The site on this target, a molybdenum cofactor carrier from Planctomycetota, posed a problem of mixed chemistry. Arginines lay among acidic and small polar residues, across both loops and helices, with little hydrophobic surface between them. A binder had to accommodate charges of both signs while finding something to pack against. Every structure and outcome described here was computed, and none was measured.

Target sequence: MGLGRSERLGDGQRRDLKIQVDSGSFCVVRQDIEHRAGQWRVISGGQTGVDRAALDAALQAGWSVGGWCPLHRRAEDGRIPPAYPLKETPARSYAVRTEWNVRDSDGTLVLVLDEISSGTQLTISAAGRLGKPCRIEYLQGPQGGAVAGRLPLTDGSFPSLAERVAGVVEWLRREDIRVLNIAGPRGSSSPEVYPEARQFVVRLLQQWKVAVAES

Starting design, a 72-residue helical minibinder: MSREEIREILKEILEELEEPWEAFEEENPPETIPELKGDPEYEIHQKLMDQYEKAELELYLVEQEEEEEEDQ

Each round mutated the baseline, the best design up to that point. Mutated residues are always the binder's, and the partners they touch are the target's.

Round 1 combined E22Y, D50T and E53D. E22 had formed a salt bridge with the target's R92, and D50 and E53 had both paired with its R186. These mutations probably impaired binding severely, and no reliable complex emerged. Removing or shortening the acids around R186 was a plausible cause, though the tyrosine could have contributed.

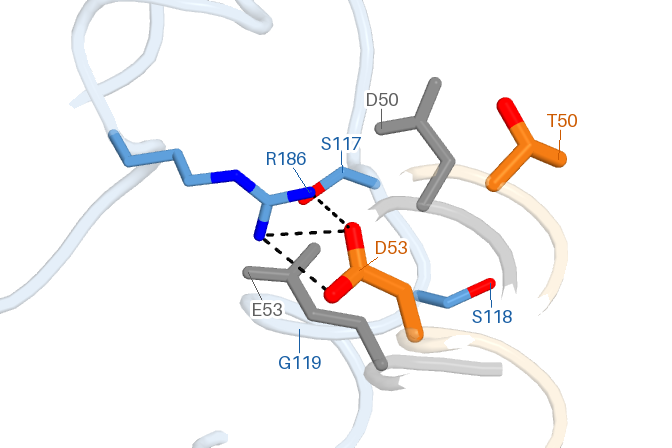
E53D and D50T near the target's S118 and R186, with old side chains gray, new ones orange and target residues blue. Only one of the repeated predictions is pictured each time, with dashes for its possible hydrogen bonds; the text follows the consensus of the predictions, so the two can differ.

Round 2 made E25D and E63R. E25 had bridged the target's R74 and R92, while E63 had no stable partner. Modelled with the target, the variant was seemingly a much weaker binder, with no dependable placement. Aspartate may have fallen short of the arginines, or the added positive charge may have suited this arginine-rich site poorly.

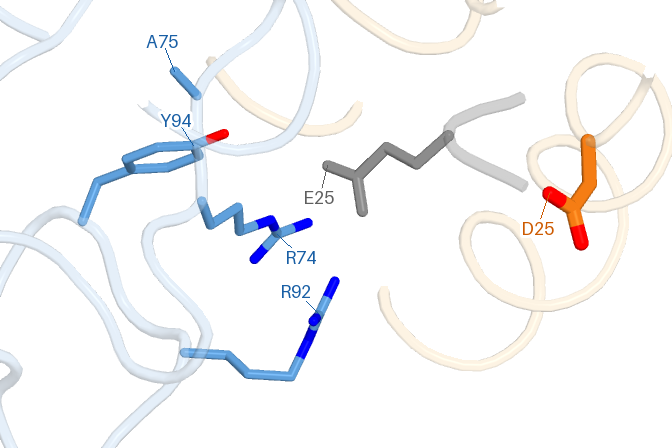
E25D, overlaid on the earlier pose, near the target's R74 and R92.

Round 3 tried I33K and Y60F. I33 had rested on the target's D77, and Y60 had hydrogen-bonded to E99 and R129 while packing on them and on L122, S125 and A126. The binder bearing these mutations was predicted to perform like the baseline, which was retained. K33 found no lasting partner. F60 lost the hydrogen bonds but kept most of the packing, suggesting that the ring mattered more than its hydroxyl.

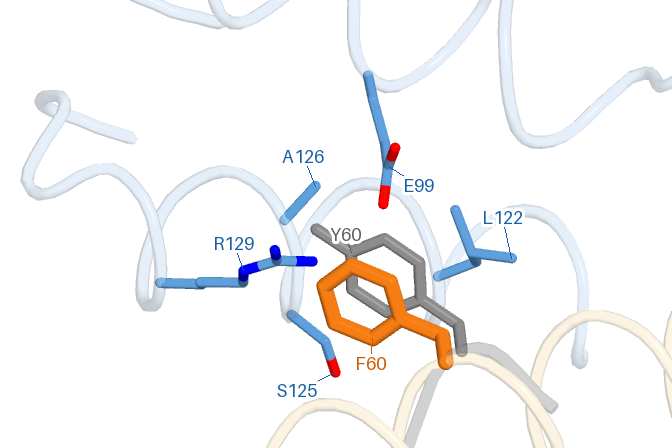
Y60F among the target's E99, L122, S125, A126 and R129.

Round 4 brought together E53D, K54E and E67K. E53 had paired with the target's R186, K54 had grazed S118, and E67 had paired with R129. Frankly, the mutant looked like a large step backward in predicted binding, and its position on the target was uncertain. A shortened acid at R186 and a reversed charge facing R129 were both reasonable suspects.

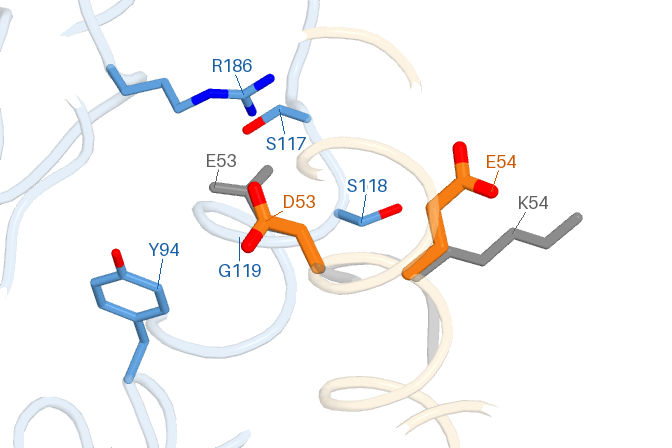
E53D and K54E, overlaid on the earlier pose, near the target's S118 and R186.

Round 5 introduced M49L, Y52P and E53N. M49 had lain against the target's Y94 and R186, Y52 had packed on Y94 and hydrogen-bonded to R74, and E53 had paired with R186. The set seemed strongly unfavorable to modelled binding and yielded no trustworthy pose. Proline tends to break a helix and asparagine cannot form a salt bridge, so either might have been responsible.

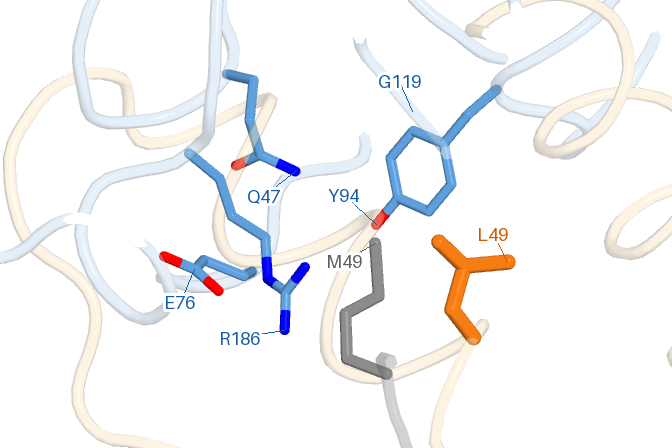
M49L, overlaid on the earlier pose, near the target's Y94 and R186.

Round 6 used E53Q and E67Q, neutralizing the acids that faced the target's R186 and R129 respectively. The computed effect on binding was detrimental. Q53 still hydrogen-bonded to R186, but Q67 held no steady contact. Since glutamine is about as long as glutamate, the loss pointed to charge, at one position or both.

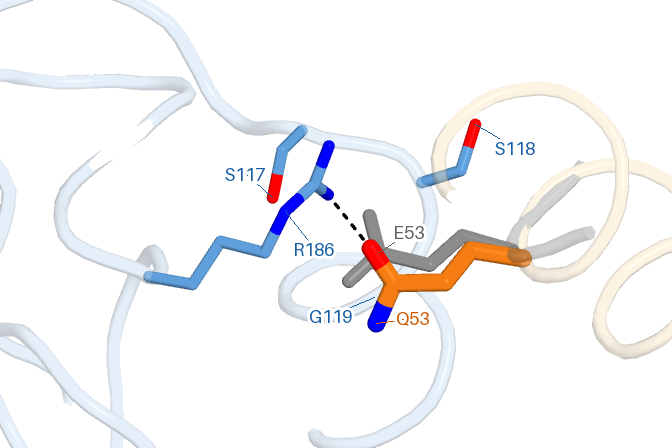
E53Q beside the target's S118, G119 and R186.

Round 7 combined E18D, E56D and L57K. E18 had bridged the target's R74 and R92. E56 had hydrogen-bonded to S93 and the backbone of Y94 and A95, and L57 had packed on S118, Q121 and L122. The mutations probably weakened binding greatly, leaving no credible complex. The shorter acids may have lacked reach, and lysine put a charge where leucine had covered the target's surface.

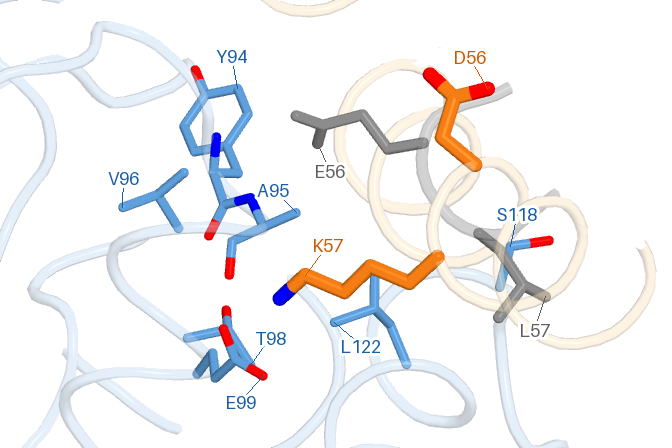
E56D and L57K, overlaid on the earlier pose, near the target's Y94, A95 and L122.

Round 8 made E25Q and Y52L. E25 had paired with the target's R74 and R92, and Y52 had touched R74 and Y94. In the modelled complex, this variant was seemingly no different as a binder, and the baseline stood. Q25 packed on the target's D77 and hydrogen-bonded to its backbone, while L52 still lay against Y94. Neither the charge at 25 nor the aromatic ring at 52 appeared essential.

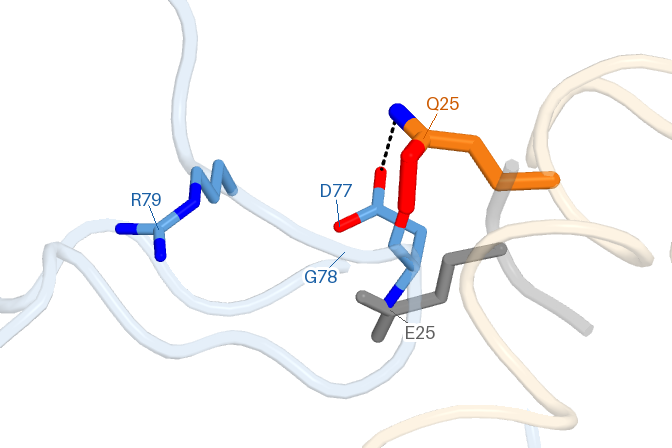
E25Q near the target's D77, G78 and R79, with the old binder overlaid on the new pose.

Round 9 tried E22D, K37I and Q64M. E22 had paired with the target's R92, K37 sat in a loop without a regular partner, and Q64 had leaned on R129. The resulting binder was predicted to outperform the baseline and replaced it. D22 kept the salt bridge, I37 made no steady contact, and M64 packed on both S125 and R129. Methionine's flexible, nonpolar chain plausibly suited that helix face, although its contribution was not isolated.

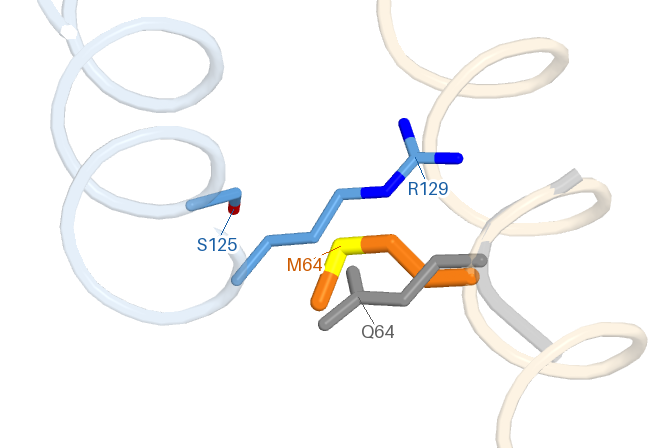
Q64M against the target's S125 and R129.

Round 10 introduced M49N, E53R and Y60W. M49 had packed on the target's Y94 and R186, E53 had touched G119 and paired with R186, and Y60 had sat between E99 and R129. The mutant looked like a major setback for predicted binding, with no convincing pose. Arginine opposite R186 was likely repulsive, though lost packing at 49 or extra bulk at 60 could also have hurt.

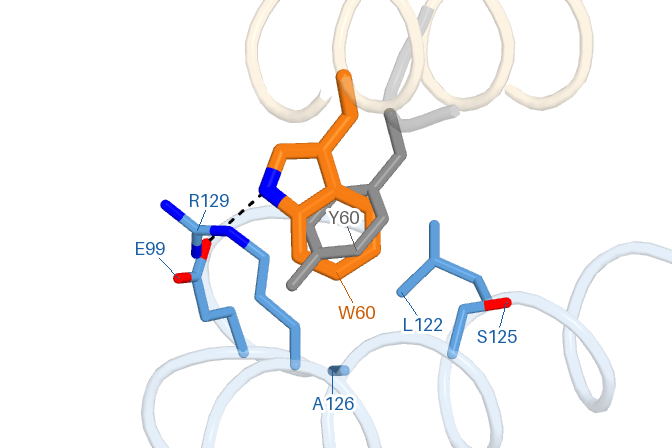
Y60W among the target's E99, L122, S125, A126 and R129.

Round 11 made E56F and L57Y. E56 had held the target's S93 and the backbone of Y94 and A95, and L57 had covered S118, Q121 and L122. The pair appeared unfavorable to binding in the model. The binder took a different pose, with F56 against the target's Q20, V21, S93, A95 and V96, and Y57 against L122 alone. The new packing apparently did not repay the lost hydrogen bonds and the original fit.

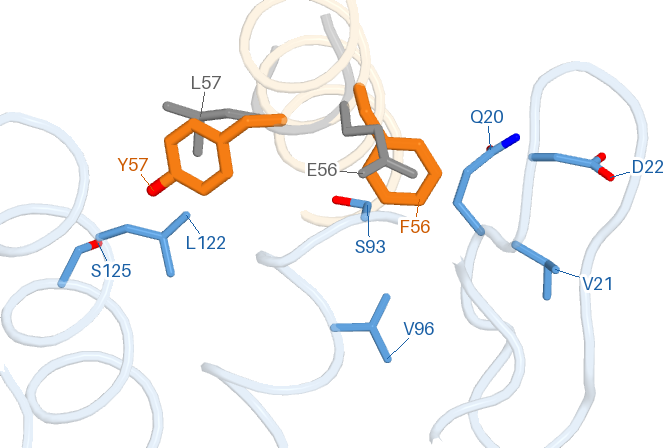
E56F and L57Y near the target's Q20, V21, S93, V96 and L122, with the old binder overlaid on the new pose.

Round 12 used M49V and E53A. Both original residues had lain against the target's R186, with M49 also touching Y94 and E53 supplying a salt bridge. The predicted effect on binding was severely detrimental, and no reliable placement remained. The smaller side chains presumably left R186 less covered and its charge less well matched.

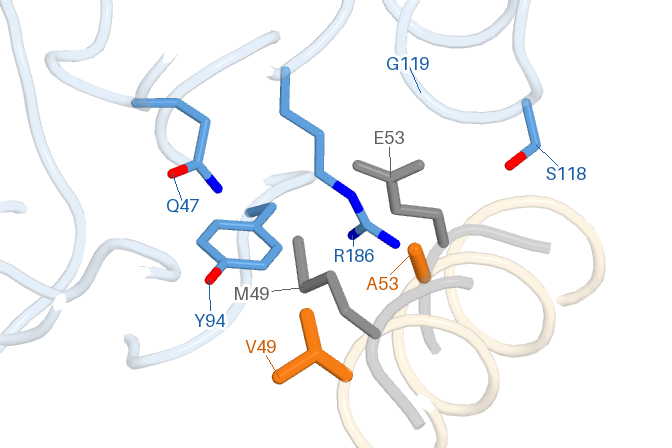
M49V and E53A near the target's Y94, G119 and R186.

Round 13 combined I33E and E63R. I33 had packed on the target's D77 and G78, and E63 had only brushed R129. These mutations probably impaired binding badly. Neither new residue found a stable partner, and the binder's Y60 lost its hold on E99 and its packing on R129. Each mutation brought a like charge toward a former neighbor. Together with round 2, this cast suspicion on E63R, though it was never tested alone.

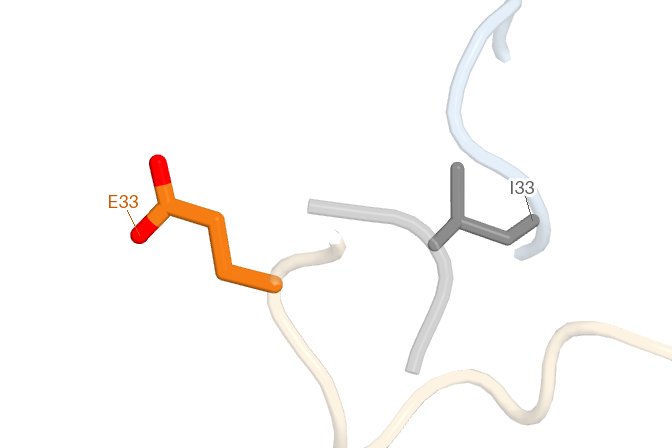
I33E, with the old binder overlaid on the new pose and no target residue near enough to draw.

Round 14 tried P20Q and E35S, at positions with no steady target contact. Modelled in complex, the variant was seemingly a stronger binder, and it became the baseline. Neither new residue engaged the target, so contacts did not explain the gain. Removing a proline may have steadied the first helix, which carried the acids facing the target's R74 and R92.

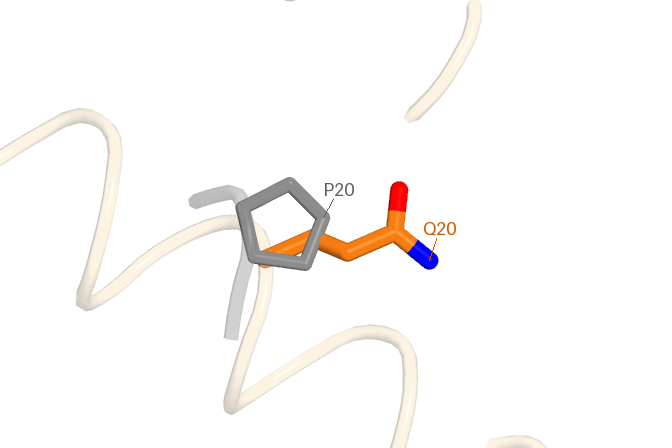
P20Q, with no target residue near enough to draw.

Round 15 made W21R and N28Y. W21 had packed on the target's R74, while the loop residue N28 had no regular partner. The binder bearing them was predicted to beat the baseline and was carried forward. R21 came close to the like charge of R74, but it packed on and hydrogen-bonded to the target's Y94. Y28 made no steady contact. Elsewhere, the binder's H45 gained a hydrogen bond to E76, and its E31 met G78 as I33 let go. These contacts may have outweighed the repulsion, but neither mutation could be credited separately.

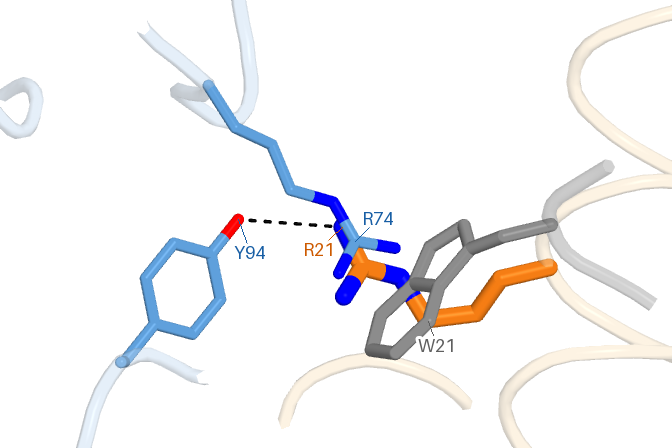
W21R beside the target's R74 and Y94.

Round 16 brought together E31N, E56Q and L57A. E31 had touched the target's G78, E56 had bonded to the backbone of Y94 and A95, and L57 had packed on S118, Q121 and L122. The mutant looked like a long step backward in computed binding and had no dependable pose. Glutamine accepts backbone hydrogen bonds less strongly than a carboxylate, and alanine probably left a gap.

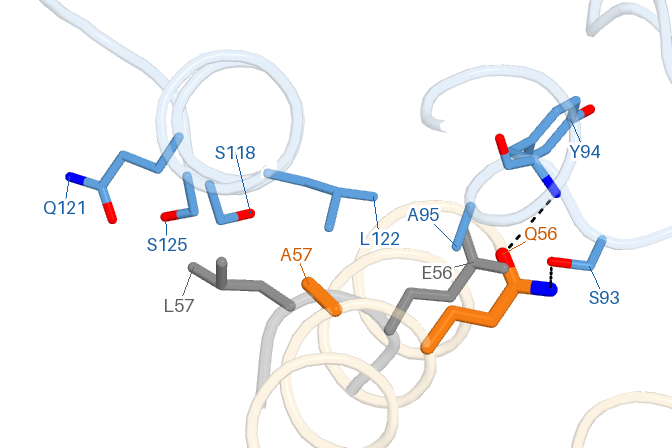
E56Q and L57A near the target's Y94, A95, S118, Q121 and L122.

Round 17 introduced H45L and K54A. H45 had hydrogen-bonded to the target's E76, and K54 had skimmed S118. The pair seemed inconsequential for predicted binding and was not kept. L45 and A54 only grazed those same partners, while the binder's R21 and I33 gained contacts and others, including those to S188, were lost. The interface apparently could rearrange around these positions at little cost.

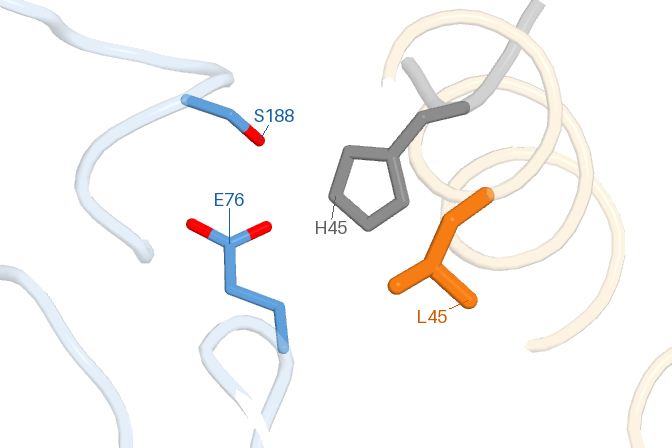
H45L near the target's E76 and S188.

Round 18 used E56A and Y60W. E56 had bonded to the target's backbone at Y94 and A95, and Y60 had spanned the surface from E99 to R129. The modelled effect on binding was strongly detrimental, and no credible complex formed. Alanine's side chain could not make those hydrogen bonds, and tryptophan may have been too large, as suspected in round 10.

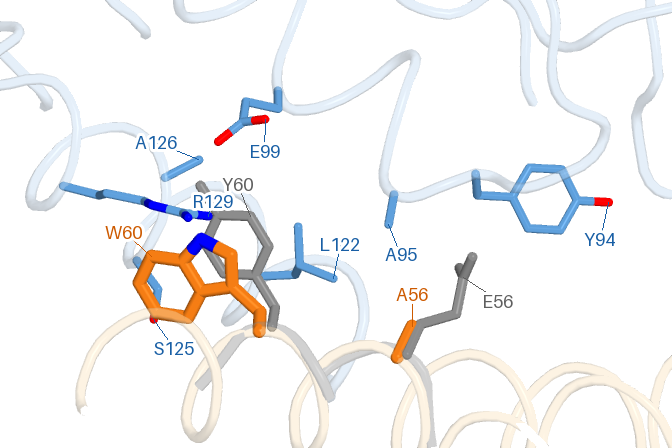
Y60W and E56A, overlaid on the earlier pose, near the target's Y94, A95, E99 and R129.

The best design was the one from round 15, carrying P20Q, W21R, E22D, N28Y, E35S, K37I and Q64M. It was predicted to bind far better than the start, with a confidently modelled interface.

Final sequence: MSREEIREILKEILEELEEQRDAFEEEYPPETIPSLIGDPEYEIHQKLMDQYEKAELELYLVEMEEEEEEDQ

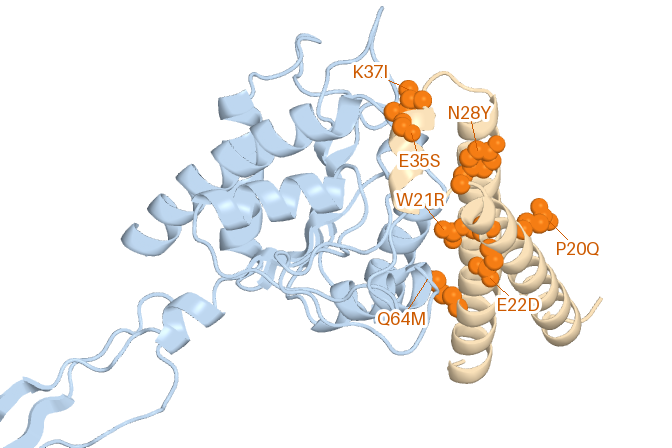
The whole final complex, with the target pale blue, the binder pale orange and the mutated side chains as orange spheres.

The predictions favored an interface carried by the binder's third helix, although every round changed several residues and the roles of single positions remained inferences. That helix presented D50 and E53 to the target's R186, with M49 packed alongside, and E56 to the backbone of Y94 and A95. Every variant that replaced E53 or E56 scored as a weaker predicted binder, even with aspartate or glutamine, suggesting that both length and charge mattered. Further along, the models favored leucine at 57 against the target's L122, tyrosine or phenylalanine at 60, and methionine at 64 and glutamate at 67 against R129.

On the first helix, the favored arrangement placed acids at 18 and 22 toward the target's R74 and R92, arginine at 21 against its Y94, and no proline at 20. Positions 25, 45, 52 and 54 each tolerated a substitution. The predictions argued against stripping acids from around R186, proline at 52, tryptophan at 60, and positive charge at 53, 57, 63 or 67.